Designing a nanobody against a Zooshikella acetyltransferase

The target is a GNAT family N-acetyltransferase from Zooshikella, or possibly one domain of it.

Target sequence: MCIRKIIESDWDSIEQIQAQSYYEVEPEDISVLKSKWVVSPCTCKVFEYDGCVLGYLLAHPWAKKAPPKLHEKITVSEKVCSRLYLHDLAVDQHSRGNGVAHRLVEDLLETALAANVQEIMLVSVQLTTPFWSRYGFKKDNNVAICQSYGPSGCLMRKEM

Starting nanobody: QVQLVESGGRLVQTGGSLRLSCAASGDTSGIDIMGWFRQAPGKEREFVAAIDLNDGRTYYADSVAGRFTISRDNAKNTVALQMNSLKPEDTAIYYCAAQPLRSLPAGQTYWGQGTQVTVSS

Modelled complex:
């Protein structure tokens, strides 16, 4: 079992994993997801076991107070930004129950600490808010979230 | 599709106890976390408790911590909420919810139809 950086050949598997989840919103075009990886390859990982991709995590620098709009590619981010946006975390449905999500999150936190990242932000939904709270993320009710995240989104932040 | 069916809601006296149950059926292969929300008249739906089906970790709202216990049934796709030391403030419709463990863009949250709990003074 191995967490590693994304390579080009992973994207067929990542697309398949994205398509498995039920959505309040439409799935993003794969080119939108790739734009996050192109900008920040060190914070975009897969969990691999026995030649199979079992999950993925996409995070990238983001300087704005509000989360990025869904379905929009990002442009080149400023290298000096000390905040990461955790865009997507997903696990293959046959791999659920193997701790893949926890391991990917722990890897991101280790990467962020090593890179002297000061803050991570994300949008959580419903029952996942307690999951993120376990990692020290806290709700931020002072910032409006774009409607592209649906009605259930909750902005959360973790100071490193 | 996932269907959630709650049961066990009824009228109880202050200080009493009640056990709610929620059974999930259908295509449950994508469900990682189950839990309970409640909605009192004129108020927004609020989180009560959740359990991670993968490792058994549990989570509670501050208002119910120490009084309520969420647990997983042997049936795997059934969760229960044991509610002790009930107060009139616990009066609400209690909704079961289930979803995958996924960051945004969000996975779908499935909701039950609700079961009424009424705690009399």
């Amino acid at each position: 079992m191995c967490i590693r950086k994304i390579i080009e050949s992973d994207w067929d598997s990542i697309e398949q994993i994205q398509a498995q989840s039920y959505y309040e919103v439409e799935p993003e075009d794969i080119s939108v997801l790739k734009s996050k990886w192109v900008v920040s390859p060190c914070t975009c990982k897969v969990f691999e076991y026995d030649g199979c991709v079992l999950g993925y995590l996409l995070a990238h620098p983001w300087a704005k107070k509000a989360p990025p709009k869904l379905h929009e590619k990002i442009t080149v981010s400023e290298k000096v930004c000390s905040r990461l946006y955790l865009h997507d975390l997903a696990v293959d449905q046959h791999s659920r129950g193997n701790g893949v999500a926890h391991r990917l999150v722990e890897d991101l936190l280790e990467t962020a600490l090593a890179a002297n990242v000061q803050e991570i932000m994300l949008v959580s939904v419903q029952l996942t808010t307690p999951f993120w709270s376990r990692y020290g993320f806290k709700k931020d009710n002072n910032v409006a979230i774009c409607q592209s995240y649906g009605p259930s989104g909750c902005l959360m932040r973790k100071e490193m | 599709q996932v269907q959630l069916v709650e049961s066990g809601g009824r009228l109880v006296q202050t200080g009493g106890s009640l056990r709610l149950s929620c059974a999930a059926s259908g295509d449950t292969s994508g469900i990682d976390i189950m839990g309970w929300f409640r909605q009192a008249p004129g108020k927004e739906r609020e989180f009560v408790a959740a359990i991670d089906l993968n490792d058994g970790r549990t989570y509670y709202a501050d208002s119910v911590a120490g009084r309520f216990t969420i647990s997983r049934d042997n049936a795997k796709n059934t969760v229960a909420l044991q509610m002790n030391s009930l107060k009139p403030e616990d009066t609400a419709i209690y909704y079961c919810a289930a979803q995958p463990l996924r960051s945004l863009p969000a996975g779908q949250t499935y909701w039950g139809q609700g079961t009424q709990v009424t705690v009399s003074s």

The target's site combines strands (Leu86 to Leu89, Val91, Leu122 to Ser124), helical residues (including Tyr22, Leu127, Phe131, Trp132 and Arg134) and loop residues (including Tyr23, Gln93 and Arg96). Numbering is sequential along each chain, not by an antibody scheme. All structures and effects on binding here come from computer prediction, not from experiment.

Each design edits the parent, the best nanobody so far. The first parent is the starting sequence, which the model cannot place on the target with confidence.

1. What does L104K/Q108Y do, putting a positive charge and an aromatic ring into CDR3? Result: predicted binding is reduced, and the parent stays. Neither nanobody has a reliable placement, so contacts cannot explain the difference.

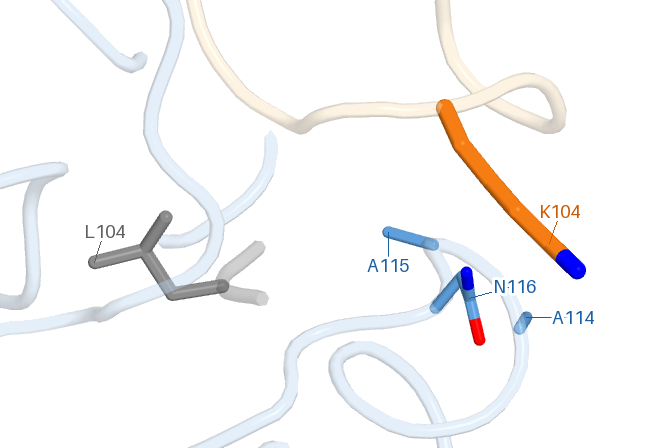
L104K near target Ala114, Ala115 and Asn116, with the old side chain in gray, the new one in orange and target residues in blue. These views use one predicted model apiece and draw its polar contacts as dashes; the text goes by what most predictions agree on, which may be fewer bonds.

2. How does R57Q fare, swapping a CDR2 charge for a neutral amide? Result: the modelled interaction gets weaker, so the edit is dropped. The binding position remains uncertain, leaving the cause unknown.

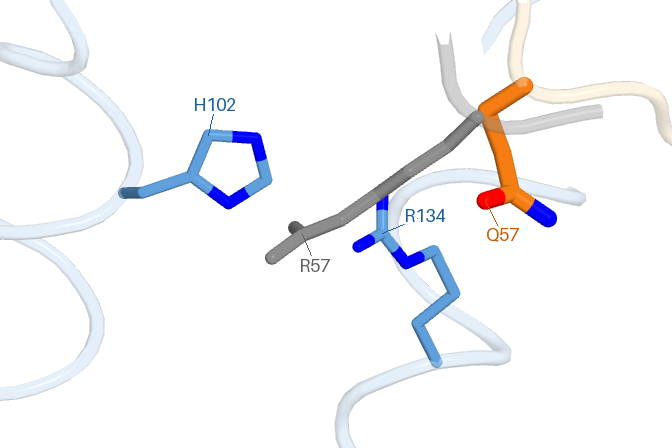
R57Q with target His102 and Arg134.

3. What follows from G30F/Y59N, which adds a ring to CDR1 and removes one from CDR2? Result: the pair is predicted to impair binding and is set aside. There is still no dependable complex to interpret.

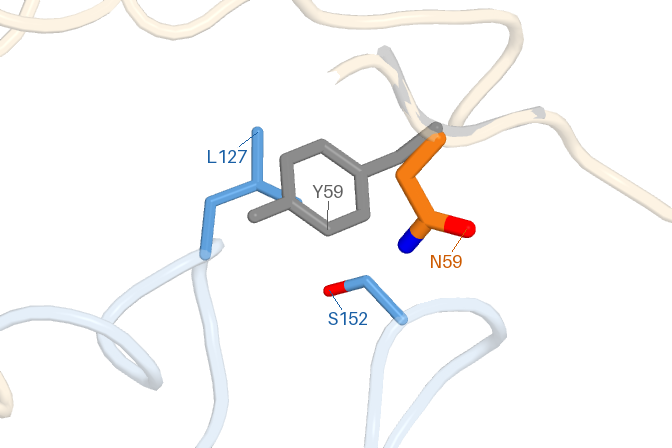
Y59N with target Leu127 and Ser152.

4. What about G35A/S103L, adding nonpolar bulk to CDR1 and CDR3? Result: predicted binding is weaker, and the parent is retained. The model again settles on no trustworthy arrangement.

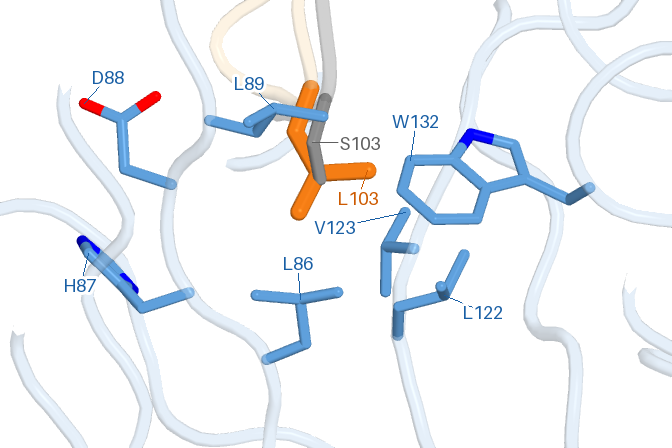
S103L with target Leu86 to Leu89, Val123 and Trp132.

5. What happens with L104F, an aliphatic-to-aromatic change in CDR3? Result: predicted binding is essentially unchanged, and the edit is not kept. The binder now takes a definable position, with its Phe104 against target Leu70 and Tyr149. A ring suits such hydrophobic neighbors, yet brings no clear advantage.

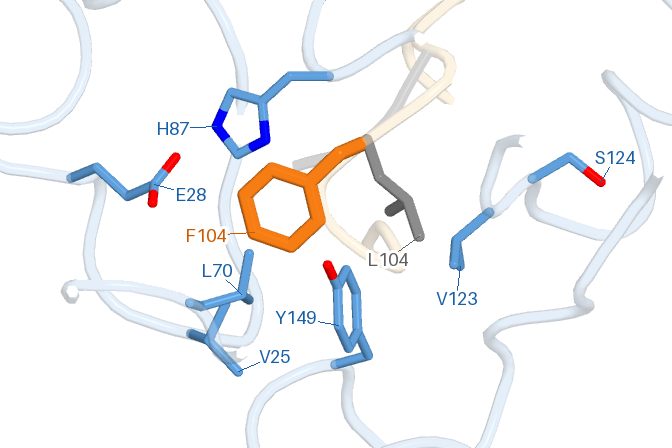
L104F with target Leu70, His87, Val123 and Tyr149.

6. How does G30V/I33L/M34F/L101H behave, with three hydrophobic substitutions in CDR1 and a histidine in CDR3? Result: the set is expected to reduce affinity and is discarded. Without a credible placement, no single edit can be blamed.

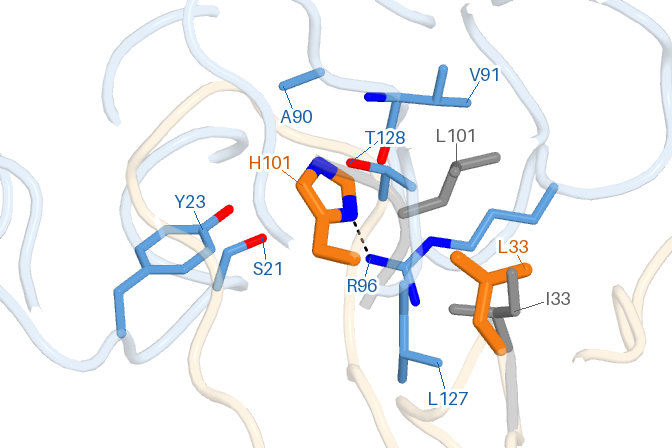
L101H and I33L with target Tyr23, Val91, Arg96 and Leu127.

7. What comes of L101A/S103D, shrinking one CDR3 side chain and making another acidic? Result: the modelled interaction gets weaker, so the parent stands. The complex is too uncertain to show why.

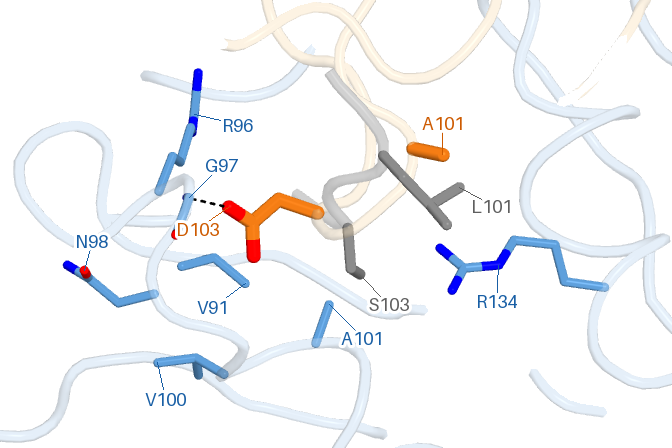
S103D and L101A with target Val91, Arg96, Ala101 and Arg134.

8. What is the effect of L104N/A106P, bringing an amide and a proline into CDR3? Result: predicted binding is improved, and this design becomes the parent. Where there was no reliable interface, binder Asn104 now rests against target Leu70, His87 and Tyr149, hydrogen bonding to Tyr85 and the His87 backbone. Binder Pro106 lies on target Val125 and makes a backbone hydrogen bond with Glu24. The amide can satisfy polar partners that leucine or phenylalanine cannot, and proline may steady the loop, but their shares cannot be separated.

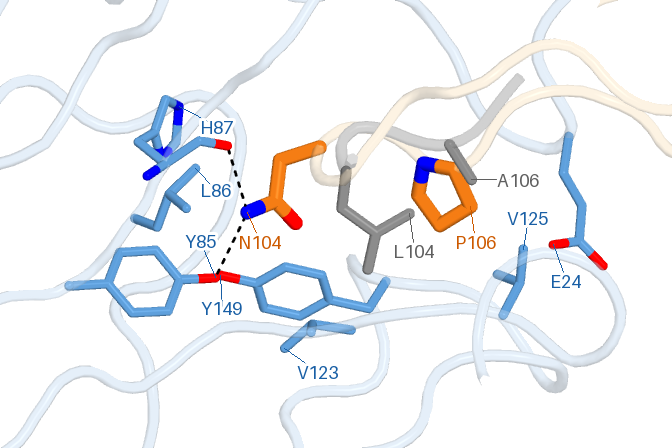
L104N and A106P with target Glu24, Tyr85, His87, Val125 and Tyr149.

9. Where does P105G/Q108F lead, making CDR3 more flexible and adding a ring? Result: predicted binding is reduced, and neither edit is carried forward. In the parent, binder Pro105 touches target Tyr23, Val25 and Pro27, while binder Gln108 lies against target Tyr22 and Tyr23, backbone bonded to the former. The variant loses its reliable placement altogether, and either edit could be responsible.

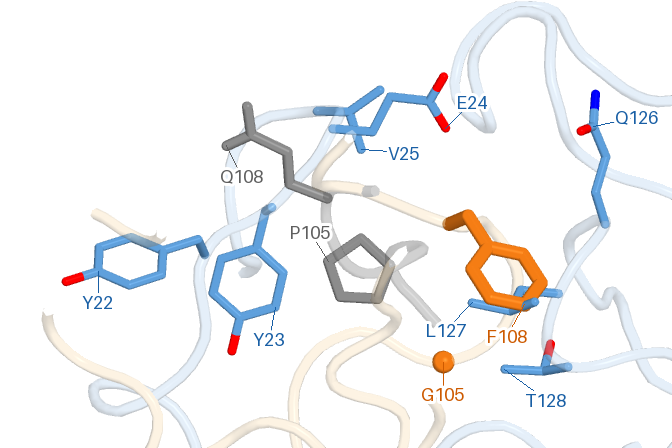
P105G and Q108F laid onto the parent's pose, with target Tyr22 to Val25.

10. What does G30S/R57Y/L101Y/R102L do, changing all three CDRs and removing two positive charges? Result: predicted binding is stronger, making this the new parent. Binder Leu102 gives up arginine's salt bridge to target Asp88 and hydrogen bond to Tyr23. It instead nestles against target Leu86 to Leu89 and Trp132, with a backbone bond to Leu89. Binder Tyr101 keeps leucine's contacts with target Leu89 and Phe131, trading Thr128 for Val91 and Ala101. Binder Tyr57 loses a hydrogen bond to target His102 but lies on Arg134 without arginine's like charge. Binder Ser30 meets target Tyr22, where glycine only grazed Arg96. Better hydrophobic fit and less repulsion may both help, though no edit is isolated, and removing that charge alone did not help in design 2.

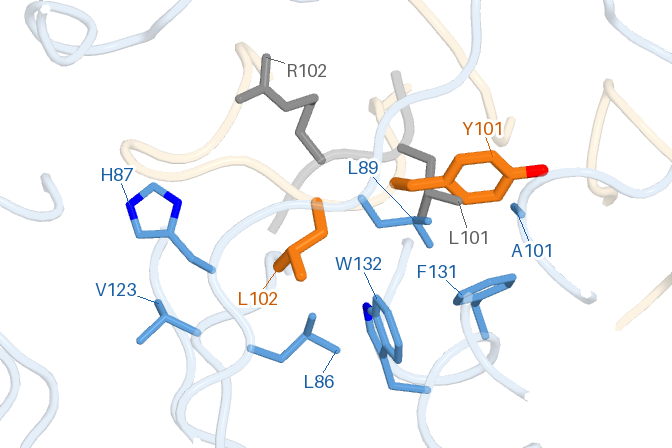
R102L and L101Y with target Leu86, Leu89, Phe131 and Trp132.

11. How about N54V/L102F, a nonpolar residue in CDR2 and a larger one in CDR3? Result: the pair is predicted to impair binding, and the parent is kept. Binder Asn54 hydrogen bonds to target Arg96 and, backbone to backbone, to Gly97; valine merely touches Gly97. Binder Phe102 keeps leucine's neighbors but loses the backbone bond to target Leu89. The lost hydrogen bonds at either position may account for the decline.

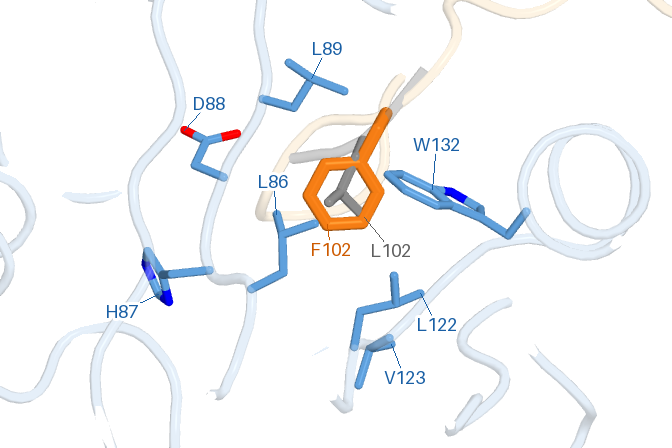
L102F with target Leu86 to Leu89, Leu122 and Trp132.

12. What happens when P106W/Q108Y puts two large aromatics into CDR3? Result: the modelled interaction gets much weaker, and both edits are dropped. In the parent, binder Pro106 sits on target Val125 and Tyr149, and binder Gln108 on target Tyr22. The variant docks differently, its Trp106 against target Cys42, Pro61, Leu84 and Ala115 and its Tyr108 against target Val39. The original fit may be unable to accommodate this bulk.

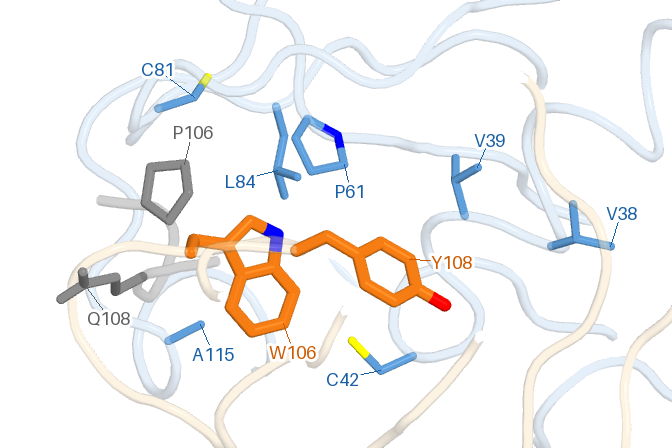
P106W and Q108Y with target Val39, Cys42, Pro61, Leu84 and Ala115.

13. What follows from Y59E/Y101L, replacing tyrosines in CDR2 and CDR3? Result: predicted binding is greatly reduced, so the parent stays. Binder Tyr59 covers target Pro130, Phe131 and Arg134, hydrogen bonding to the last. Glutamate retains only Pro130 and forms no salt bridge with the arginine. Binder Leu101 holds no consistent contact where tyrosine reached target Leu89, Val91, Ala101 and Phe131. This surface seems to prefer broad rings.

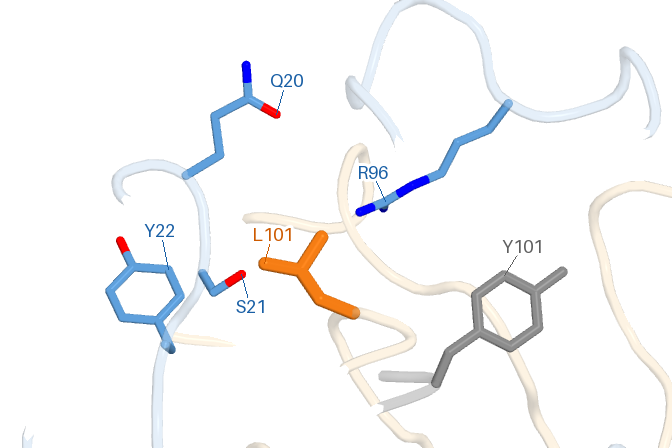
Y101L with target Gln20, Ser21, Tyr22 and Arg96.

14. And Y101L/N104G, which shrinks two CDR3 side chains? Result: the pair is expected to reduce affinity sharply and is not kept. Binder Leu101 only brushes target Ala90 and Thr128. Binder Gly104 skims target His87 and Val123, without asparagine's packing or its hydrogen bonds to Tyr85 and His87. Y101L is common to this loss and the previous one, which suggests the ring matters, although it is never tested alone.

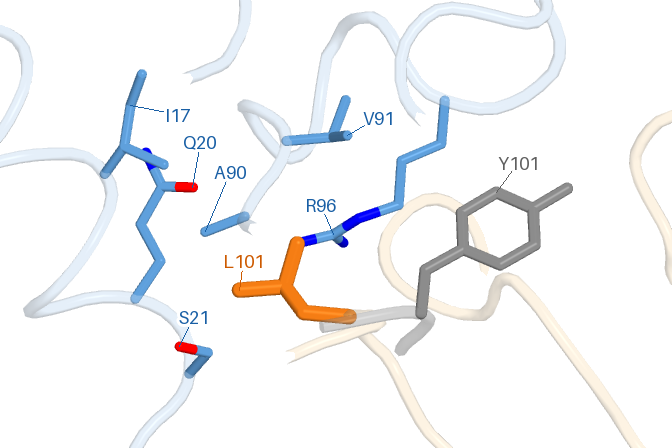
Y101L with target Gln20, Ala90, Val91 and Arg96.

15. What does S29F/Q99S bring, enlarging a CDR1 residue and trimming one in CDR3? Result: the pair is predicted to improve binding and becomes the parent. Binder Phe29 lies against target Gln20 and Gln93, replacing serine's hydrogen bonds to Gln93 and Arg96. Binder Ser99 barely reaches target Val125, Leu127 and Thr128, where glutamine packed and bonded to the backbone. Meanwhile, binder Tyr101 gains a backbone hydrogen bond to target Thr128. The ring's broad face or the extra room for CDR3 could explain the gain.

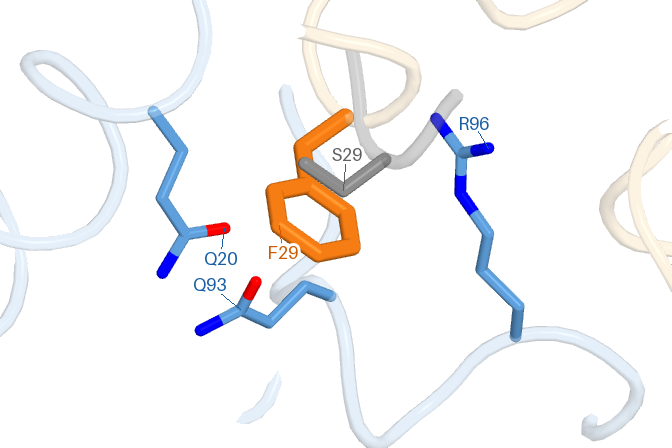
S29F with target Gln20, Gln93 and Arg96.

16. How does F29E compare, putting an acid at that CDR1 position? Result: predicted binding is weaker, so phenylalanine stays. Binder Glu29 hydrogen bonds to target His94 and, through its backbone, to Arg96, but leaves Gln20 and Gln93. Binder Asn54 also loses its bond to target Arg96. The new polar contacts apparently do not repay these losses.

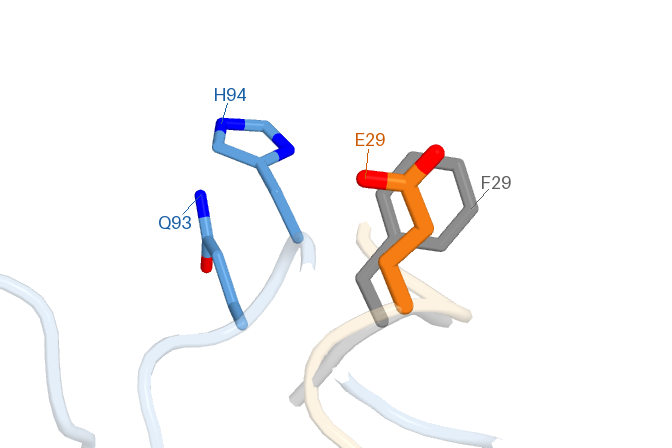
F29E with target Gln93 and His94.

17. What does P105G do on its own in CDR3? Result: the edit is expected to enhance affinity and is kept. Binder Pro105 rested on target Tyr23, whereas glycine only skims Val25, Leu70 and Ser148 to Gly150. Nearby, binder Asn104 loses its bond to target His87 but meets Tyr22, while binder Pro106 reaches target Gly150 and binder Asp27 reaches target Tyr23. Flexibility may let the loop settle better. The loss in design 9 may therefore reflect Q108F or its different parent.

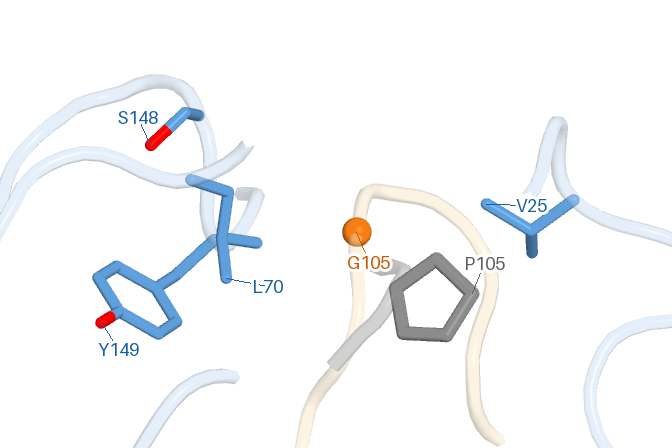
P105G with target Val25, Leu70, Ser148 and Tyr149.

Design 17 is the best overall, with a confidently modelled interface and far stronger predicted binding than the start. It carries S29F/G30S/R57Y/Q99S/L101Y/R102L/L104N/P105G/A106P.

Final nanobody: QVQLVESGGRLVQTGGSLRLSCAASGDTFSIDIMGWFRQAPGKEREFVAAIDLNDGYTYYADSVAGRFTISRDNAKNTVALQMNSLKPEDTAIYYCAASPYLSNGPGQTYWGQGTQVTVSS

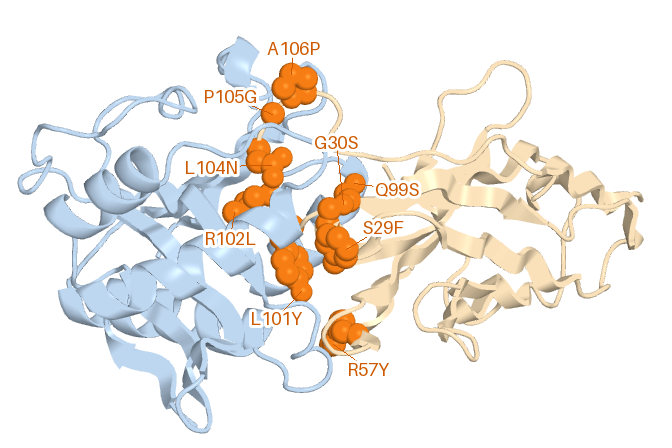
The whole final complex, with the target pale blue, the binder pale orange and side chains that differ from the start as orange spheres.

What does this target want from a binder? The predictions favor hydrophobic CDR3 side chains in the region around target Leu89, Leu122, Phe131 and Trp132: tyrosine at binder position 101 and leucine at 102. Beside them, binder Ser103 makes backbone contacts with target Val123 and Tyr149. The loop continues best as Asn104, Gly105 and Pro106, although the asparagine's early hydrogen bonds do not persist.

In CDR2, the predictions favor binder Tyr57 and Tyr59 against target Arg134, which also forms a salt bridge with binder Asp55, and a polar Asn54 bonding to target Arg96 and Gly97. In CDR1, they favor an aromatic residue at binder position 29 against target Gln93, while binder Ile33 covers target Leu127, Thr128 and Phe131.

The predictions argue against an acid at binder position 29. They also disfavor losing the tyrosines at 59 and 101, valine at 54, and bulky rings at 102, 106 or 108, though these edits were tested only in combinations.